Biochemist: What is the target, and how does the starting design sit on it?

Structural biologist: The target is the GTP pyrophosphokinase rsh from Pseudomonadota, possibly just one domain of it. The binder is a 63-residue minibinder.

Target: MLINPSPQSDADPQKNDSIVRRAQAFAENAHGSIGHLRKYTEDPYTIHLHGVAELVASVPHTEAMVAAAFLHDVVEDVASVKISDIENAFGKEVASLVCWLTDVSIGHPGNRRIRKTLDREHIERAPAEAQTIKLADIIDNAASIRAGDPKFWVVYQGECLQLLSVLSKGDPVLRQRAASALIDNL

Starting design: MLDEELYQLAQEGIELIRKAKRVFEKYGLSMQDFYKVQDALIQVIGLHNHLADQAQDAREAAQ

Modelled complex:
Amino acid sequence: MLINPSPQSDADPQKNDSIVRRAQAFAENAHGSIGHLRKYTEDPYTIHLHGVAELVASVPHTEAMVAAAFLHDVVEDVASVKISDIENAFGKEVASLVCWLTDVSIGHPGNRRIRKTLDREHIERAPAEAQTIKLADIIDNAASIRAGDPKFWVVYQGECLQLLSVLSKGDPVLRQRAASALIDNL
Amino acid sequence: MLDEELYQLAQEGIELIRKAKRVFEKYGLSMQDFYKVQDALIQVIGLHNHLADQAQDAREAAQ
Repeated sequence: MLINPSPQSDADPQKNDSIVRRAQAFAENAHGSIGHLRKYTEDPYTIHLHGVAELVASVPHTEAMVAAAFLHDVVEDVASVKISDIENAFGKEVASLVCWLTDVSIGHPGNRRIRKTLDREHIERAPAEAQTIKLADIIDNAASIRAGDPKFWVVYQGECLQLLSVLSKGDPVLRQRAASALIDNL
Repeated sequence: MLDEELYQLAQEGIELIRKAKRVFEKYGLSMQDFYKVQDALIQVIGLHNHLADQAQDAREAAQ
């Protein structure tokens, strides 16, 4: 027993998990609890979350950024989850990133263009870390939408080029990849 | 629709970026320089689309 001198006989292994592993588990449980599926593939929504987290981890990043990548839609999509739950579980830095990544137009009475403008203005003010996660989100979504809904792709492409034009603080490699995903012919 | 012309210029901007990429690749020019050109053109496309949105909103409000 005491080969390890640690006094903590009742330590919860989940308490020792990295912030990233805990965020992944939280997001998978929250999205899973509502049966959330990707629109065009009907895969579990967690496939998108892993894709975004992987893209963030492929460039200069912090653990908070990767944790926030897993959590980036949970407040928006899972009605029982509030930003205060994220702060309590993961701290202020992760909660701040998720807050920047949560659309501000939810419930706004304006049309789609007005709502998208509000959301663009919000993320434009975000720090580099949040903008980097948003770029990863664009990259992961682009492939699915282009393949699954060519008519909506034209709308998505235009909206995301507007968005990309205000994400100048984001990681330059992911900005380049997002631009290529939106512009290159397949 | 009536607004297709406003948005058509953004599509032409996308095609200009594609043509520029092909030129840089064909002649072995710096891809780092191409990305600067791409970023500048994306800024122009973003502004254009923002102004097109404003014009569309004004027309709908007048109806």

All structures and outcomes here come from computation, and no affinity is measured. Two binder helices lie across a mostly helical site. The binder's I14, I17 and I42 cover a hydrophobic patch that includes the target's L161 and I183. Around it, the binder's K21 forms a salt bridge with the target's D184, D39 with R175, and both D57 and E60 with R113.

Biochemist: The opening round is K21V/E60D, at the two positions that pair with the target's D184 and R113. What happens?

Structural biologist: The pair is computed to be strongly unfavorable, and the binder has no reliable placement. Valine removes a charge and aspartate shortens a side chain, so either bridge could suffer, but this round cannot separate them.

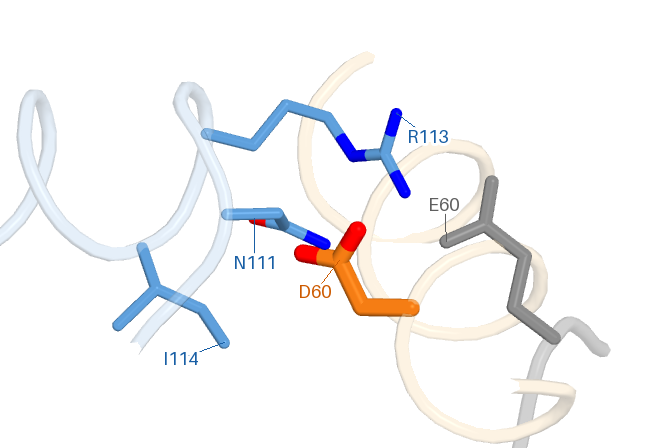
E60D, overlaid on the earlier pose near the target's N111, R113 and I114, with the old side chain gray, the new one orange and target residues blue. These views use one predicted model apiece and draw its polar contacts as dashes; the text follows the consensus of the predictions, so the two can differ.

Biochemist: What about I42R? That isoleucine rests against the target's L161, L164, S165 and I183.

Structural biologist: It is predicted to be severely damaging. Again no convincing pose emerges, probably because a long, charged side chain is costly to bury among those largely nonpolar neighbors.

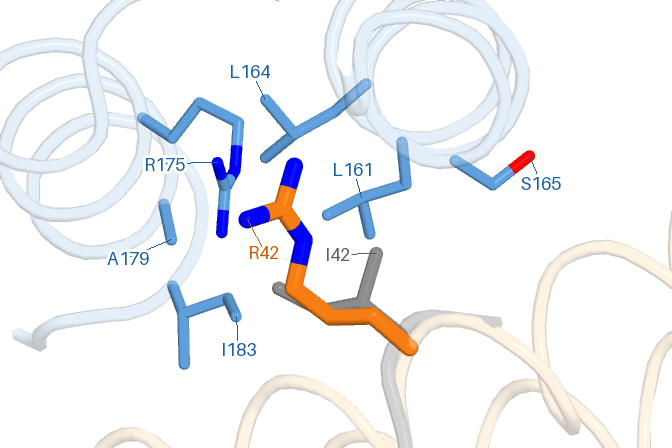
I42R, overlaid on the earlier pose among the target's L161, L164, S165 and I183.

Biochemist: And K21L on its own, replacing the lysine that reaches the target's D184?

Structural biologist: This variant is predicted to bind far more weakly, with its position on the target left uncertain. Leucine, like valine, cannot pair with a carboxylate, which suggests the positive charge matters here. We keep the starting design.

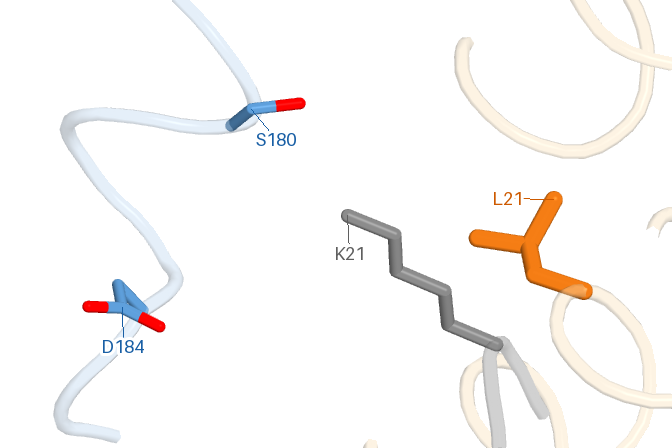
K21L beside the target's S180 and D184.

Biochemist: I14V trims a side chain that touches the target's Q157, L161 and I183. How does it fare?

Structural biologist: It is predicted to be tolerated, with no real gain, and is not adopted. Valine touches only I183, while the binder's D53 picks up a salt bridge with the target's R120. Position 14 seems to have some slack.

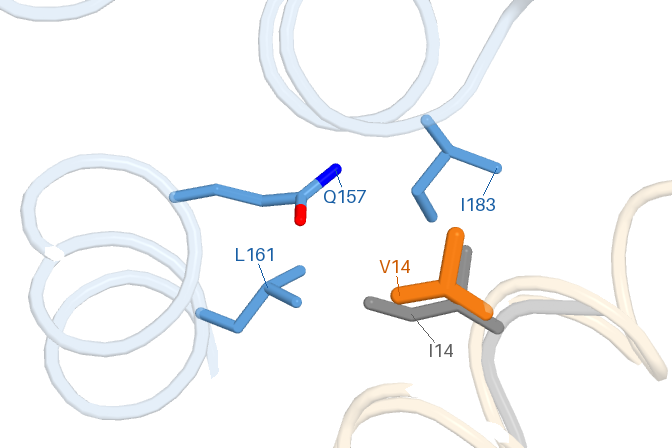
I14V with the target's Q157, L161 and I183.

Biochemist: Next is Q32E/G46A. Q32 has no lasting contact with the target, and G46 only grazes its Q162 and S165.

Structural biologist: Together they are computed to be favorable, and the variant becomes the best design so far. E32 stays clear of the target and A46 settles against Q162, although the binder's I45 loses the target's L161. Alanine may fill a small gap and steady the helix, but neither mutation is tested alone, so the credit belongs to the pair.

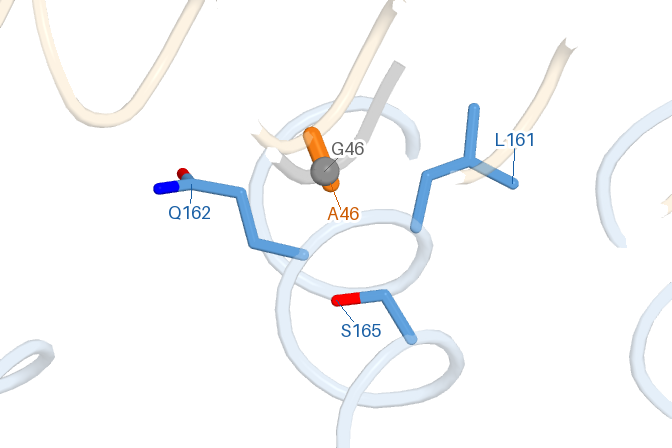
G46A near the target's L161, Q162 and S165.

Biochemist: On that background comes D57N. The aspartate has a hydrogen bond to the target's N111 and a salt bridge to R113.

Structural biologist: The design is predicted to bind much more tightly, so N57 is carried forward. It hydrogen-bonds to the target's R113 and T117. Elsewhere, the binder's D3 and D53 gain salt bridges to the target's R113 and R120, and Y7 gains a hydrogen bond to E159, while Q43 loses its bond to the S165 backbone. Perhaps a neutral amide relieves crowding among the binder's acids and lets the interface settle differently.

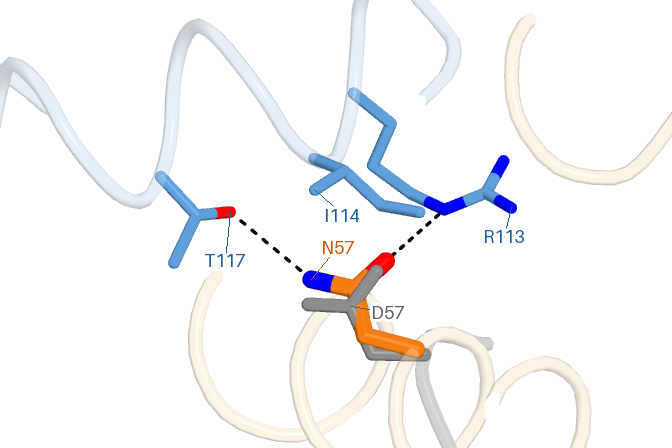
D57N near the target's R113, I114 and T117, with the old binder overlaid on the new pose.

Biochemist: Does the reverse exchange, amide to acid, matter in Q11E? The glutamine touches the target's V154 and hydrogen-bonds to Q157.

Structural biologist: That mutation is computed to be unfavorable and is dropped. E11 has no persistent partner, and the binder's D3 and Y7 lose contacts too, despite new hydrogen bonds from Q43 and N57. A carboxylate cannot donate a hydrogen bond and is probably a poorer neighbor for valine.

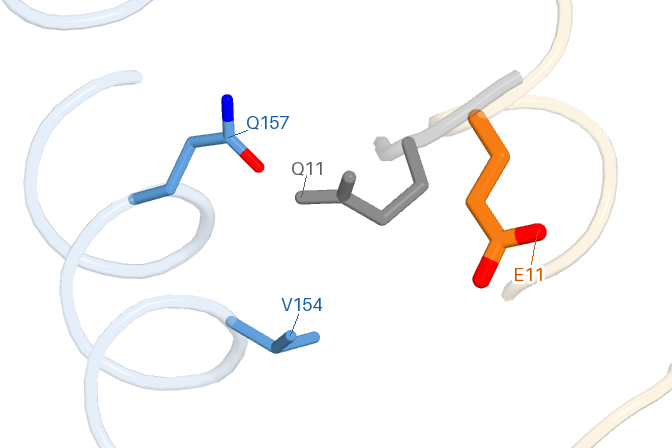
Q11E beside the target's V154 and Q157.

Biochemist: Now H50R. The histidine lies against the target's R120 and Q162, and hydrogen-bonds to Q162 and S165.

Structural biologist: Weaker binding is predicted, so histidine stays. Arginine keeps only the bond to S165. It probably fits less neatly than the compact ring, and it brings positive charge close to the target's R120.

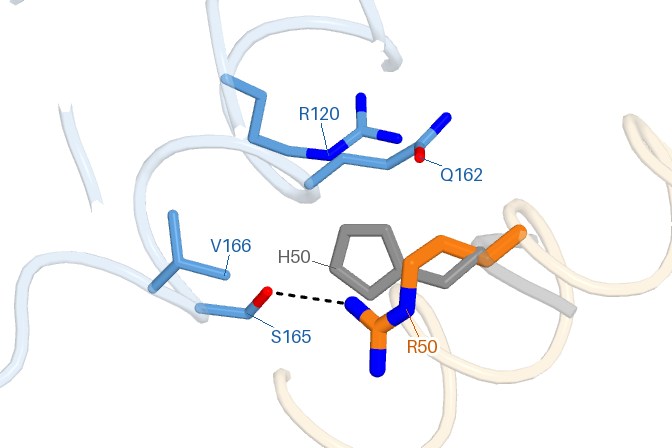
H50R among the target's R120, Q162, S165 and V166.

Biochemist: What does Q43R do, where the glutamine now simply leans on the target's S165?

Structural biologist: It is predicted to be very damaging. R43 finds no stable contact, and the binder's D3, Y7 and N57 each lose a polar interaction. Repulsion from the target's nearby R175 could contribute, though the local contacts alone don't explain so large a drop.

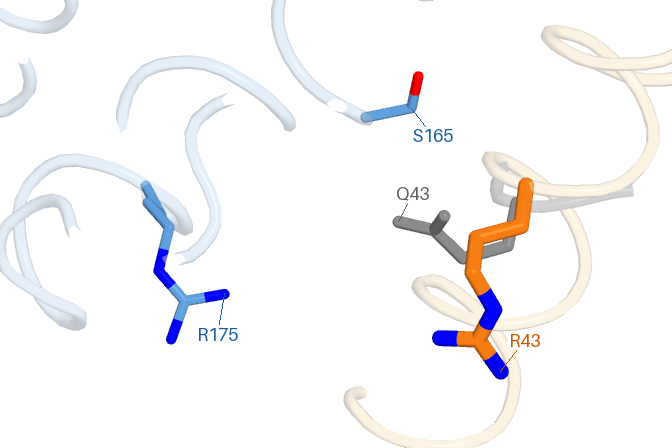
Q43R near the target's S165 and R175.

Biochemist: And E60M? The glutamate hydrogen-bonds to the target's N111 and forms a salt bridge with R113.

Structural biologist: The change is computed to be neutral and is not kept. Methionine just brushes R113, so this salt bridge appears dispensable, at least with N57 present.

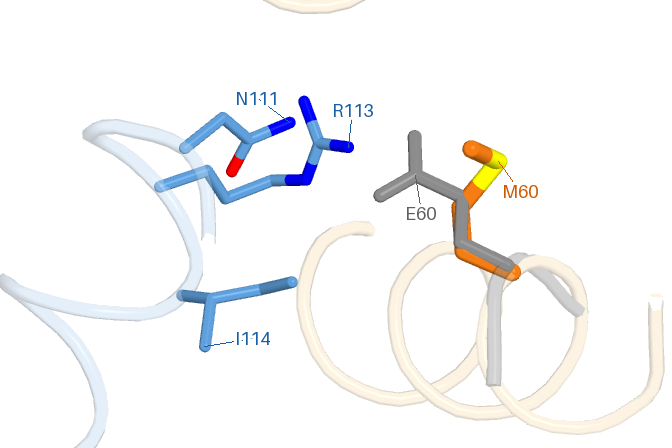
E60M beside the target's N111, R113 and I114.

Biochemist: N49L replaces an asparagine that rests against the target's Q162. What is the result?

Structural biologist: Leucine is predicted to be advantageous and joins the best design so far. It contacts the target's G158 as well as Q162. Glycine leaves an opening on a helix surface, which a nonpolar side chain can plausibly cover. The binder's Q43 also regains its bond to the target's S165 backbone and Q56 bonds to R113, while D3 and Y7 lose contacts.

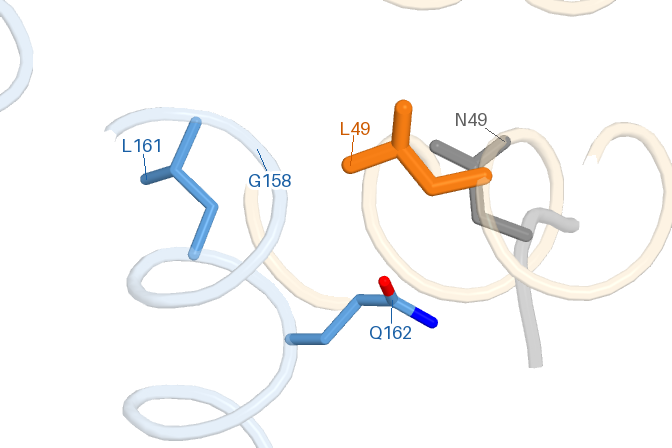
N49L with the target's G158, L161 and Q162.

Biochemist: K36E reverses a charge at a position with no regular target contact. Does that register?

Structural biologist: Predicted binding is essentially unchanged, and lysine stays. Glutamate makes no lasting contact either, which probably explains the indifference.

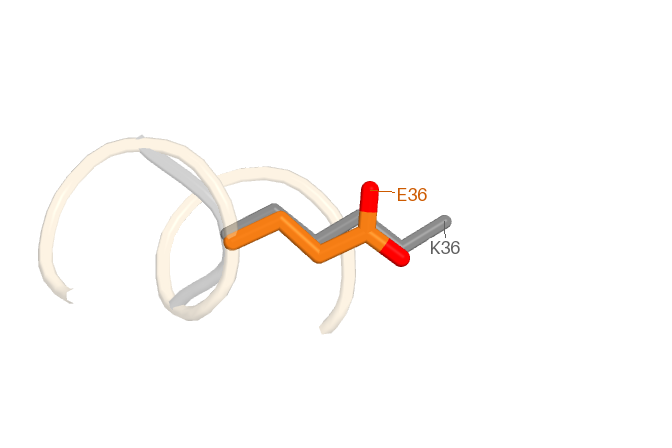
K36E, with no target residue close enough to be drawn.

Biochemist: Then Y35F/D53P. Y35 touches the target's Q176, and D53 touches R113.

Structural biologist: This combination is computed to be highly unfavorable. Both new residues keep those neighbors, but the binder's N57 loses its hydrogen bond to the target's R113, and E60 loses its salt bridge. Proline could distort the helix just before them, though the missing tyrosine hydroxyl cannot be ruled out as a cause.

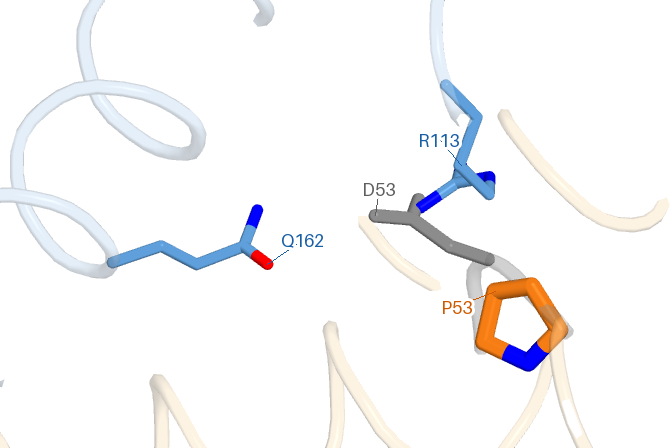
D53P near the target's R113 and Q162.

Biochemist: How about Q38L? The glutamine hydrogen-bonds to the target's Q176 and contacts I183.

Structural biologist: Much weaker binding is predicted. Leucine meets the target's A179 instead, and the binder's R18 loses contact with the target's I183 and N185. New contacts from the binder's D3, Y7 and Q11 don't compensate. A nonpolar, branched side chain may unsettle this edge of the site.

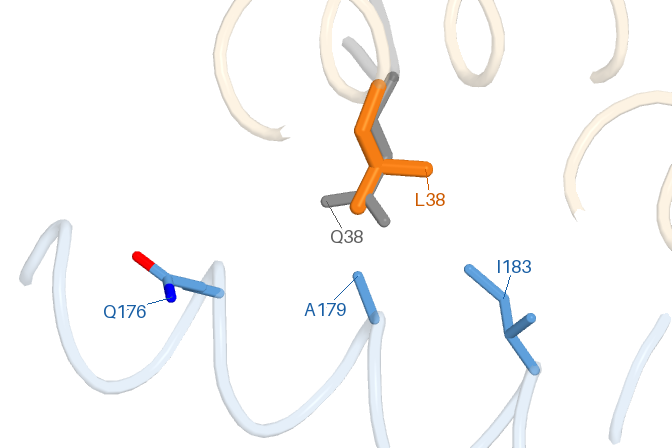
Q38L with the target's Q176, A179 and I183.

Biochemist: I42A shrinks the isoleucine, which at this stage touches the target's S165 and I183. What follows?

Structural biologist: It is predicted to be heavily damaging. The binder shifts, bringing A42 against the target's L161 and Y7 against K151 and V154. The binder's I14 loses L161, and R18 loses its hydrogen bond to N185. Taken with the arginine result, this suggests position 42 needs both bulk and nonpolar character.

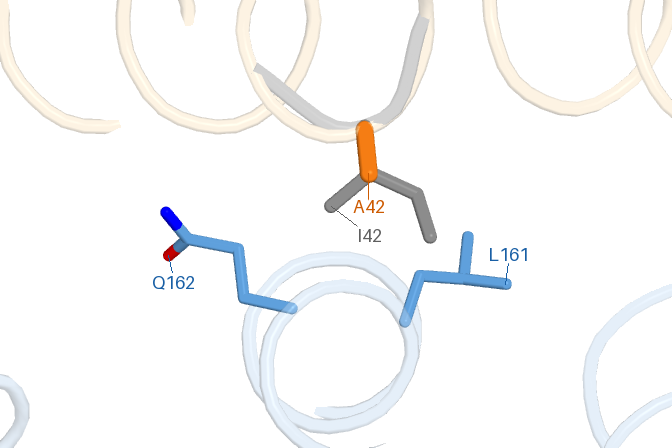
I42A near the target's L161 and Q162, with the old binder overlaid on the new pose.

Biochemist: And Q38E, replacing that same glutamine beside the target's Q176 and I183?

Structural biologist: Glutamate is predicted to be tolerated, without improvement, and is not adopted. It only skims the target's A179 and I183, and the bond to Q176 is gone. Losing that bond therefore can't by itself explain the leucine result. A polar side chain of glutamine's shape may be what counts.

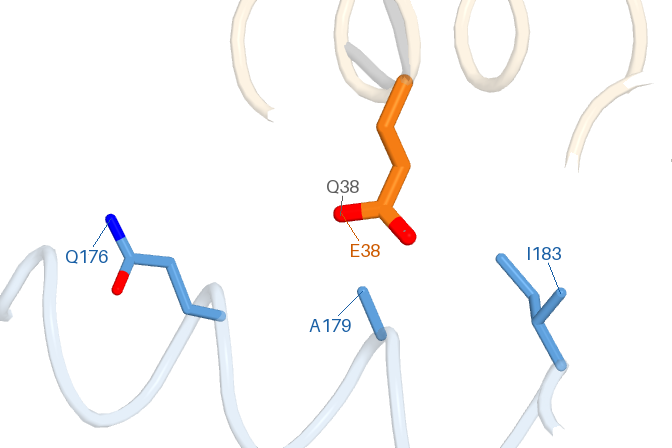
Q38E with the target's Q176, A179 and I183.

Biochemist: Which design comes out best overall?

Structural biologist: The one carrying Q32E/G46A/N49L/D57N. It is predicted to bind far more tightly than the start, with a confidently modelled interface.

Final design: MLDEELYQLAQEGIELIRKAKRVFEKYGLSMEDFYKVQDALIQVIALHLHLADQAQNAREAAQ

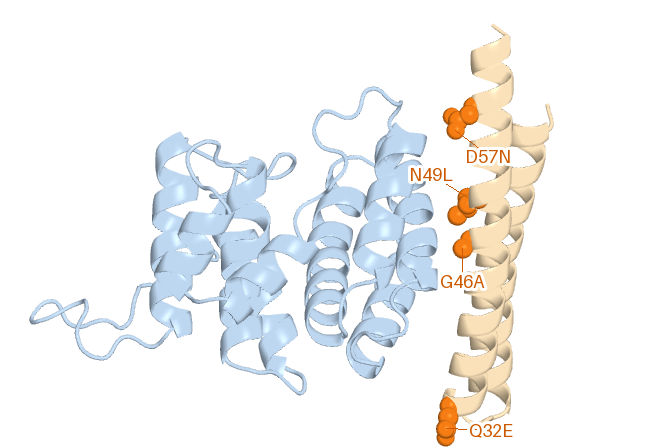
The final complex, with the target pale blue, the binder pale orange and side chains that differ from the start as orange spheres.

Biochemist: So what does this target want from a binder?

Structural biologist: The predictions favor a hydrophobic center over the target's L161 and I183, with a bulky nonpolar residue at binder position 42, supported by I14 and I17. They favor leucine at 49 over the target's G158, and alanine at 46, though that is only tested alongside E32.

Around the center, they favor lysine at 21 for the target's D184, neutral asparagine at 57 by R113, histidine at 50, glutamine at 11 and 43, and glutamine or glutamate at 38. The binder's R18 and D39 also make polar contacts in the final model, but are never varied. Positions 14, 36 and 60 show some freedom.

They argue against arginine at 42, 43 or 50, alanine at 42, leucine at 21 or 38, glutamate at 11, and probably proline within the second helix.